Scientist: The surface this antibody Fv covers is largely hydrophobic, with acidic residues alongside, and belongs to a carrier domain-containing protein from Legionellales.

The target is: MKHNLTEKIKNALIKVLNLDSNKNIISTTRLKEDLGLDSMSSLTFLMALEESIIGFIVDPETLESNHLETLDTITEYVLLQLKEAKDVYY

The starting binder is: VH: QVQLQQSGAELVRPGTSVKVSCKASGYTFTDHDMQWIKQRPGQGLEWIGVIIPAKDKIDYNANFKGKATLTADKSSSIVYMQLSSLTSDDSAVYFCARSLTPRIRIIAYWGQGTTLTVSS VL: DVVMTQTPLSLPVSLGDQASISCSSSQSVNKIVFILLLHWYLQKPGQSPKLLIYKFIMRFSGVPDRFSGSGSGTYFTLKISRVEAEDLGVYFCSQNKKYRATFGGGTKLEIK

Computed backbone of the complex, before any changes:
């Protein structure tokens, strides 16, 4: 489950940032400092995740800047939102 | 097809109350919130409040507390807004609107509007 | 509440022109958590408002790609690359932080 999700997230980063398909992205890779993610590409990236990950919706009230620090931190945010999607909202 | 059908235009006297209805169809009523918006001529759009049928929860703009009362009938898929102690400032078009997604209250689908005229 | 200030109040155009409508907010559009809460609506004459752009750049279903959102600093902008007759009406920007929507005052797009 987490491995397949991590691969979807990597693919979204590659597409949104126009990275080489062979770019090495690991759990500690920093999205801003190592990959060049900025505010606008962060928005495009999050919307790409919503499109590709069934059941994932970004909640603006819970999203914080530290969630976009590394591959691992955004992966954990996506996992948290997928768990909360099983509950009645509110 | 998401459809929000509102009750017809109202002409009422100051100091009375009115109840506007919004019948929802084309989706599972309890999966989404329902919001209400006021539009006076020559003025912008003003959020009144939201009702969340799944949780029987209601939240109001402070400017409309005591003025507006939202209720829902889940069995008929109708949301009501009652406006009390009417004045000429309440003359406006009132819209019900449904959110885009169940968890994020982005206003996406609008009813046709109900014109309220308060005149003596 | 987040204040939305919209300019111009009226924007006369010829069909085929590019149009640009601005909205300013009390919060910077450079913050990802706020730009996810920014939306645009069109109200055609005699109709209810309709969602055009949500989450700053996402076009709602059926909205042509001649509509786009952008922004910098405290301003965000709706652009229409080639105005068509069906695009005429009043445009509203919106934000919904804490699920409480506020709207700009509107910009009327009309023929010269």
């Amino acid at each position: 489950m987490k491995h397949n999700l991590t691969e979807k997230i990597k693919n979204a980063l590659i597409k949104v940032l126009n990275l080489d398909s062979n770019k090495n992205i690991i759990s500690t890779t920093r999205l801003k400092e190592d990959l060049g993610l900025d505010s606008m590409s962060s928005l495009t990236f999050l919307m790409a995740l919503e499109e590709s990950i069934i059941g994932f919706i970004v909640d603006p009230e819970t999203l914080e800047s530290n969630h976009l620090e590394t591959l691992d931190t955004i992966t954990e945010y996506v996992l948290l939102q997928l768990k909360e999607a099983k509950d009645v909202y509110y | 097809q998401v459809q929000l059908q509102q009750s017809g235009a109202e002409l009422v006297r100051p100091g009375t109350s009115v109840k506007v209805s919004c019948k929802a169809s084309g989706y599972t009523f309890t999966d989404h919130d329902m919001q209400w918006i006021k539009q006076r001529p020559g003025q912008g759009l003003e959020w009144i409040g939201v009702i969340i049928p799944a949780k029987d929860k209601i939240d109001y703009n402070a400017n409309f507390k005591g003025k507006a009362t939202l209720t829902a009938d889940k069995s008929s898929s109708i949301v009501y807004m009652q406006l009390s102690s009417l004045t000429s400032d309440d003359s406006a078009v009132y819209f019900c609107a449904r959110s885009l997604t169940p968890r994020i209250r982005i206003i996406a689908y609008w009813g046709q509007g109900t014109t309220l005229t308060v005149s003596s | 509440d987040v204040v939305m200030t919209q300019t111009p109040l009226s924007l006369p155009v010829s069909l085929g022109d590019q149009a640009s409508i601005s909205c300013s907010s009390s919060q910077s559009v450079n913050k990802i958590v706020f730009i996810l809460l920014l939306h645009w609506y069109l109200q055609k004459p005699g109709q209810s408002p309709k969602l055009l752009i949500y989450k700053f750049i996402m076009r709602f279903s059926g909205v042509p790609d001649r509509f786009s959102g952008s922004g910098s600093g405290t301003y965000f902008t709706l652009k229409i690359s080639r105005v068509e007759a069906e695009d005429l009406g009043v445009y509203f920007c919106s934000q919904n932080k804490k699920y409480r929507a506020t709207f700009g005052g509107g910009t009327k797009l009309e023929i010269k």

Colleague: The structures and outcomes here are all model predictions, untested at the bench. Numbering is sequential along each chain. H: and L: mark the binder's heavy and light chains, and unprefixed residues are the target's.

Scientist: The first round puts phenylalanine in place of L:Ile35, which touches Leu43 from CDR-L1. Should I expect better or worse binding if I order it?

Colleague: Better, by prediction, so it becomes the incumbent, our best design so far. The ring reaches Met40 as well as Leu43, and a longer side chain may cover this greasy helix more fully. Elsewhere, L:Tyr99 gains a hydrogen bond to Asp59, while H:Arg103 loses one to Gln81.

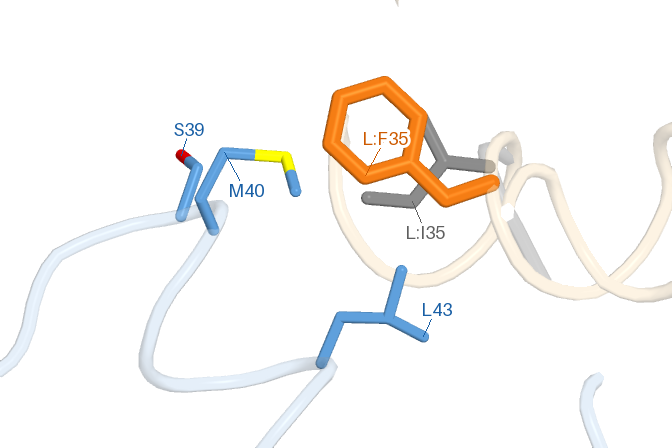
Phenylalanine in place of L:Ile35 near Ser39, Met40 and Leu43, with the old side chain gray, the new orange and the target blue. The close-ups each come from a single predicted structure, whose polar contacts are dashed; the description keeps to bonds found in a majority of the models.

Scientist: In CDR-H3, H:Ile104 rests against Ile57 and Asp59. What's leucine likely to do there?

Colleague: Likely nothing to predicted binding, so isoleucine stays. Leucine lets go of Asp59 but keeps Ile57, suggesting that either shape supplies the hydrophobic contact.

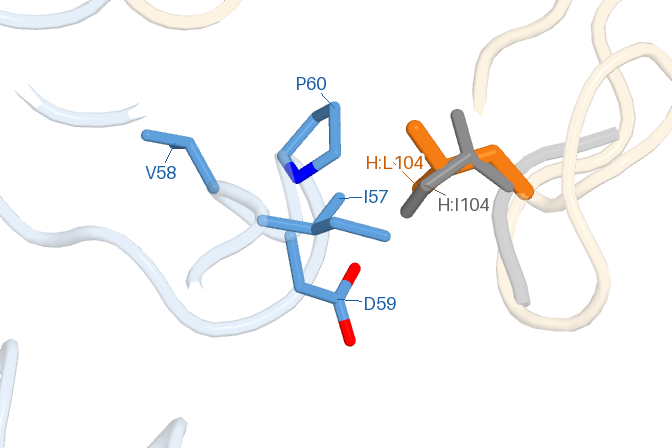
Leucine in place of H:Ile104, with Ile57, Val58, Asp59 and Pro60.

Scientist: L:Leu36 contacts Leu43 and Pro60. How does valine in its place fare?

Colleague: Far worse in the predictions, and we keep leucine. The variant has no reliable bound position, so its contacts are unknown. Valine may be too short to bridge the target's helix and loop.

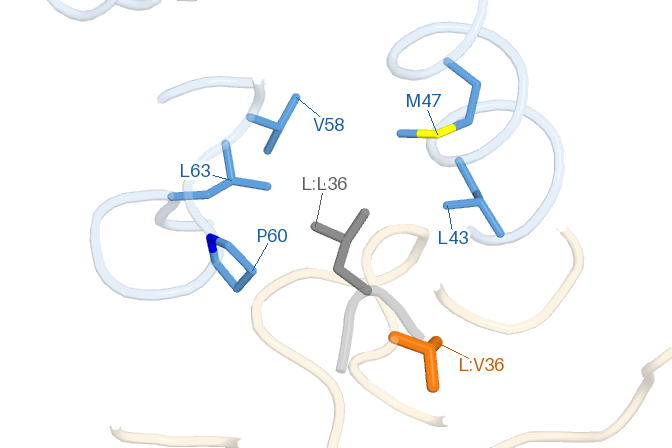
Valine in place of L:Leu36, laid onto the earlier pose, with Leu43, Met47, Val58, Pro60 and Leu63.

Scientist: What's the verdict on valine in place of L:Ile32, together with lysine in place of L:Met58? The isoleucine touches Ser42, Leu43, Leu46 and Leu63; the methionine, in CDR-L2, touches Met47.

Colleague: Very favourable: predicted binding improves greatly, and both enter the incumbent. Valine sits against Ser39 and Ser42, lysine still meets Met47, and L:Phe35 picks up Ser39. A smaller residue may let CDR-L1 settle differently, and lysine may suit the acidic surroundings, but neither can take the credit alone.

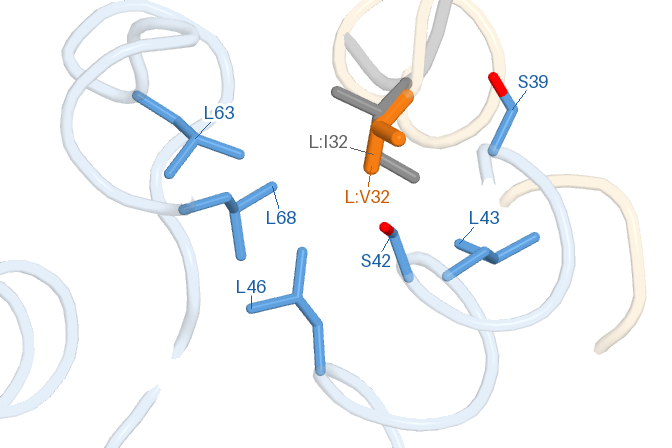
Valine in place of L:Ile32, with Ser39, Ser42, Leu43, Leu46, Leu63 and Leu68.

Scientist: L:Leu37 lies against Pro60. Briefly, phenylalanine there and binding?

Colleague: It badly impairs predicted binding and is dropped. The ring touches both Pro60 and Glu61, and contacts form elsewhere, but H:Arg103 loses Ile57, Ala85 and its hydrogen bond to the Gly55 backbone. The bulk may shift the binder at the heavy chain's expense.

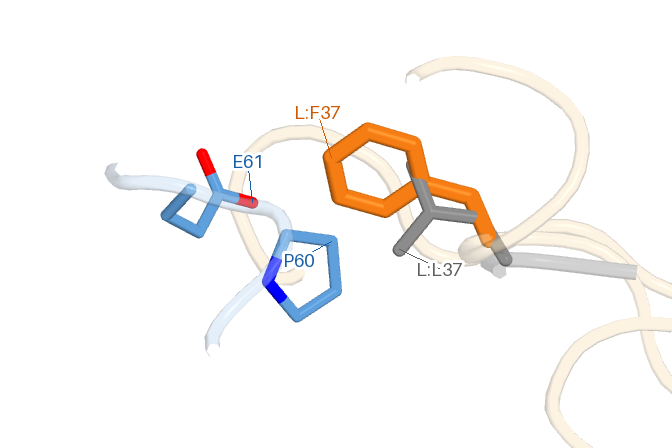
Phenylalanine in place of L:Leu37, with Pro60 and Glu61.

Scientist: Would you expect aspartate in place of L:Asn30, with glycine in place of L:Lys98, to destabilise the complex? The old residues make backbone hydrogen bonds to Ser39 and Glu61, respectively.

Colleague: Yes, the model has it destabilised, so neither stays. Glycine preserves the Glu61 bond, which needs no side chain, but aspartate loses Ser39 and only grazes Ser65. Both replacements make the binder more negative, which may be unwelcome near an acidic surface, though their effects can't be separated.

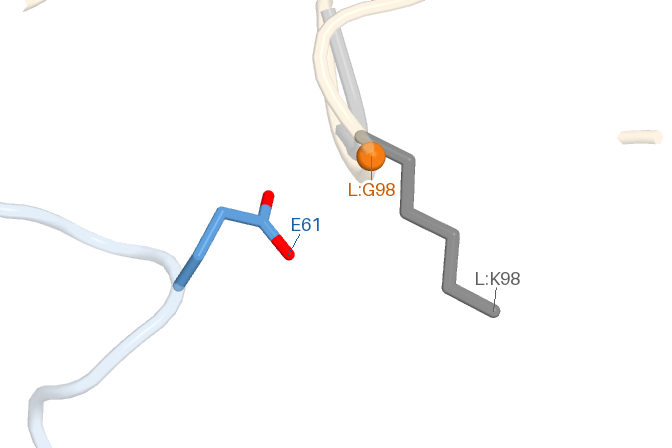
Glycine in place of L:Lys98, with Glu61.

Scientist: L:Ile57 leans on Leu43. With valine in its place, is binding better or worse than the incumbent's?

Colleague: Worse; predicted binding drops, and isoleucine remains. One carbon shorter, valine scarcely reaches Leu43, which probably leaves that hydrophobic side chain less covered.

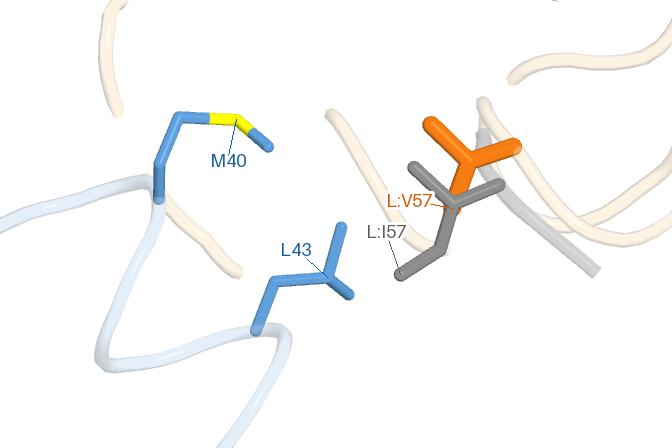
Valine in place of L:Ile57, with Met40 and Leu43.

Scientist: What's valine in place of H:Pro102 likely to do? The proline currently meets Tyr90.

Colleague: Likely diminish modelled binding, so proline stays. Valine loses Tyr90 and just brushes Tyr89. Proline may both fit the aromatic ring and hold CDR-H3 in shape.

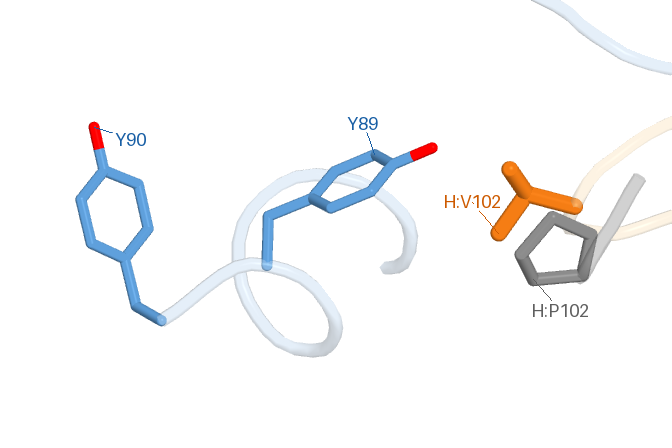
Valine in place of H:Pro102, with Tyr89 and Tyr90.

Scientist: L:Phe35 now touches Ser39, Met40 and Leu43. How does methionine in its place fare?

Colleague: It fares better in the predictions and joins the incumbent. It keeps Ser39 and Leu43 but gives up Met40, while L:Lys58 gains a salt bridge to Glu50. Met40 contact therefore seems dispensable here. Methionine has reach, like phenylalanine, and its flexibility may let the neighbouring loop seat better.

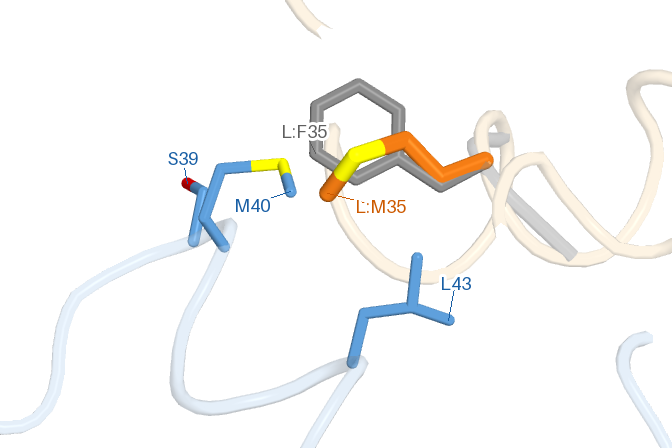
Methionine in place of L:Phe35, with Ser39, Met40 and Leu43.

Scientist: In CDR-H2, H:Ile52 contacts Tyr90. Your verdict on leucine?

Colleague: Neutral. Predicted binding is about the same, and the incumbent stands. Leucine also meets Tyr90, whose ring apparently accepts either shape.

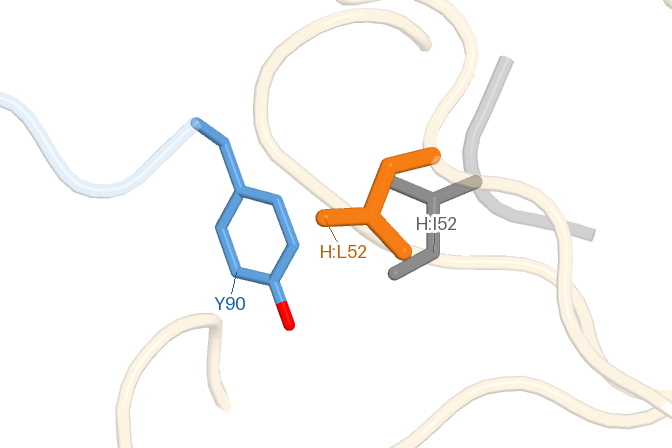
Leucine in place of H:Ile52, with Tyr90.

Scientist: H:Ser99 has no consistent target contact. What does arginine there mean for binding?

Colleague: It impairs predicted binding, so serine stays. Arginine finds no lasting partner on the target either, and the bridge from L:Lys58 to Glu50 disappears. Any effect seems indirect, perhaps through crowding at the base of CDR-H3.

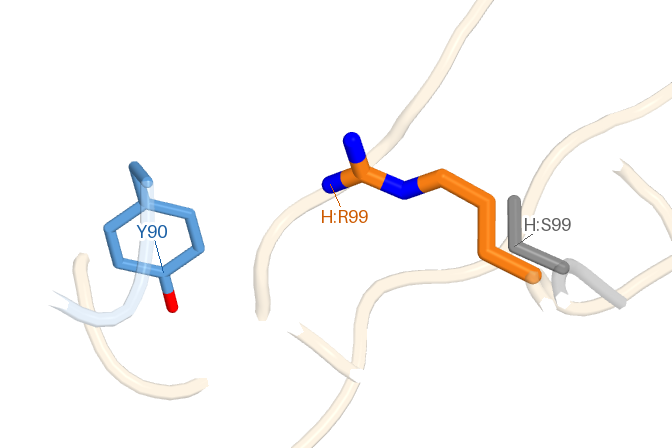
Arginine in place of H:Ser99, with Tyr90.

Scientist: Would asparagine in place of L:Leu37, against Pro60, destabilise the complex?

Colleague: Yes, by prediction, and we retain leucine. Asparagine still touches Pro60, but neighbouring L:Val33 loses it. A polar amide is probably a poor partner for proline's hydrocarbon ring. Given the phenylalanine result, both size and polarity seem to matter.

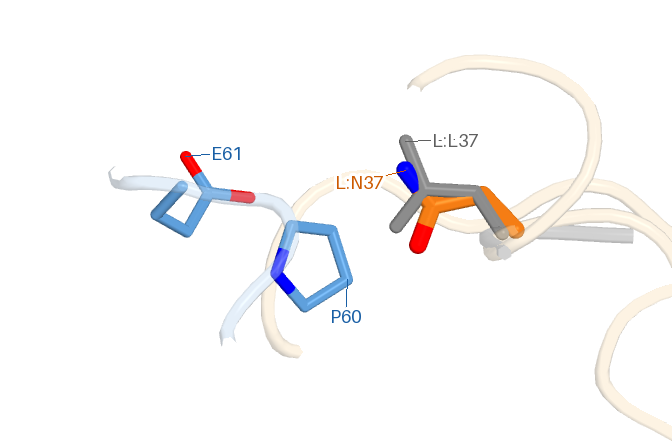
Asparagine in place of L:Leu37, with Pro60 and Glu61.

Scientist: Consider isoleucine in place of both H:Met34, which has no regular target contact, and L:Val32, which touches Ser39 and Ser42. Better or worse?

Colleague: Worse; computed binding drops, and neither is kept. Both positions have the same target contacts as before, though L:Lys58 loses its Glu50 bridge. The contacts don't reveal which replacement is responsible.

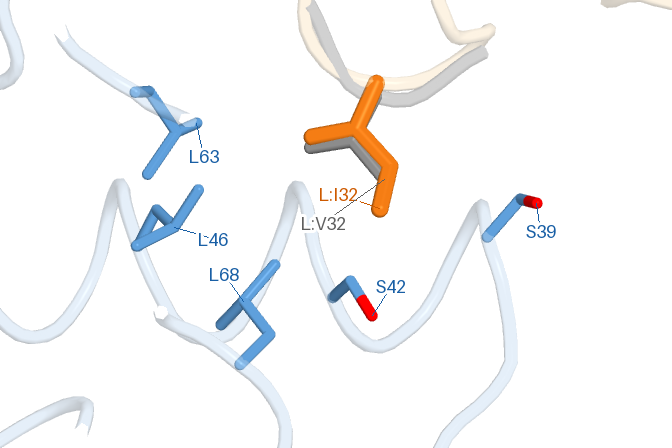
Isoleucine in place of L:Val32, with Ser39, Ser42, Leu46, Leu63 and Leu68.

Scientist: H:Arg105 lies along Tyr90. What's alanine likely to do?

Colleague: Likely weaken modelled binding, so arginine remains. Alanine makes no lasting contact, presumably being too short for the ring. Across the interface, L:Lys55 loses Met47, and L:Lys58 trades Glu50 for Glu51.

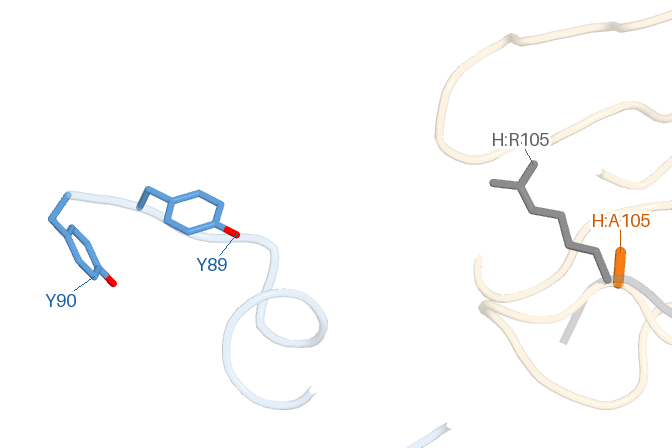
Alanine in place of H:Arg105, with Tyr89 and Tyr90.

Scientist: How does isoleucine in place of L:Val32 fare alongside lysine in place of L:Val33? The former valine touches Ser39 and Ser42, the latter Pro60 and Leu63.

Colleague: The pair fares worse in the predictions and is set aside. Isoleucine reaches Ser42, Leu43, Leu46 and Leu63, while lysine meets Pro60 and Glu61 and forms a salt bridge with Glu64. However, both isoleucine and L:Met35 are out of contact with Ser39. The new contacts may not repay that shift, though the replacements can't be judged separately.

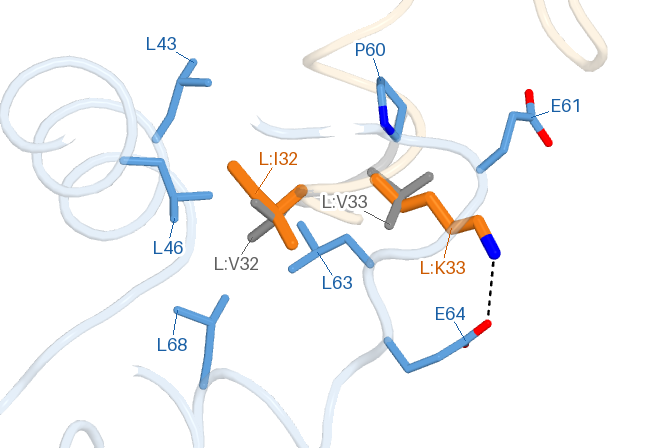
Isoleucine in place of L:Val32 and lysine in place of L:Val33, with Leu43, Leu46, Pro60, Glu61, Leu63, Glu64 and Leu68.

Scientist: Which design comes out best overall?

Colleague: The one carrying L:Val32, L:Met35 and L:Lys58. It is predicted to bind far better than the start, with a confidently modelled interface.

Its sequence is: VH: QVQLQQSGAELVRPGTSVKVSCKASGYTFTDHDMQWIKQRPGQGLEWIGVIIPAKDKIDYNANFKGKATLTADKSSSIVYMQLSSLTSDDSAVYFCARSLTPRIRIIAYWGQGTTLTVSS VL: DVVMTQTPLSLPVSLGDQASISCSSSQSVNKVVFMLLLHWYLQKPGQSPKLLIYKFIKRFSGVPDRFSGSGSGTYFTLKISRVEAEDLGVYFCSQNKKYRATFGGGTKLEIK

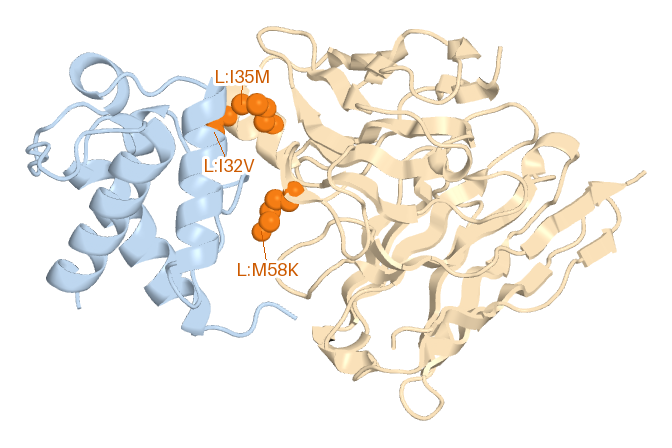
The final complex, with the target pale blue, the binder pale orange and the changed side chains as orange spheres.

Scientist: So what does this target want from a binder?

Colleague: The predictions favour hydrophobic cover over Leu43, Met47 and Pro60: flexible L:Met35, aromatic L:Phe56, and the aliphatic L:Leu36, L:Leu37 and L:Ile57. They favour small L:Val32 by Ser39 and Ser42, and L:Lys58 joining L:Lys55 at Glu50, although that valine and lysine arrive only as a pair.

On the heavy chain, H:Arg103 holds the Gly55 backbone and Ile57, while H:Pro102 and H:Arg105 are worth keeping near the terminal tyrosines. H:Ile52 and H:Ile104 each tolerate leucine.

The predictions argue against shortening L:Leu36 or L:Ile57, putting a bulky or polar residue in place of L:Leu37, or crowding H:Ser99. They also give no reason to chase extra contacts that displace those already holding the interface together.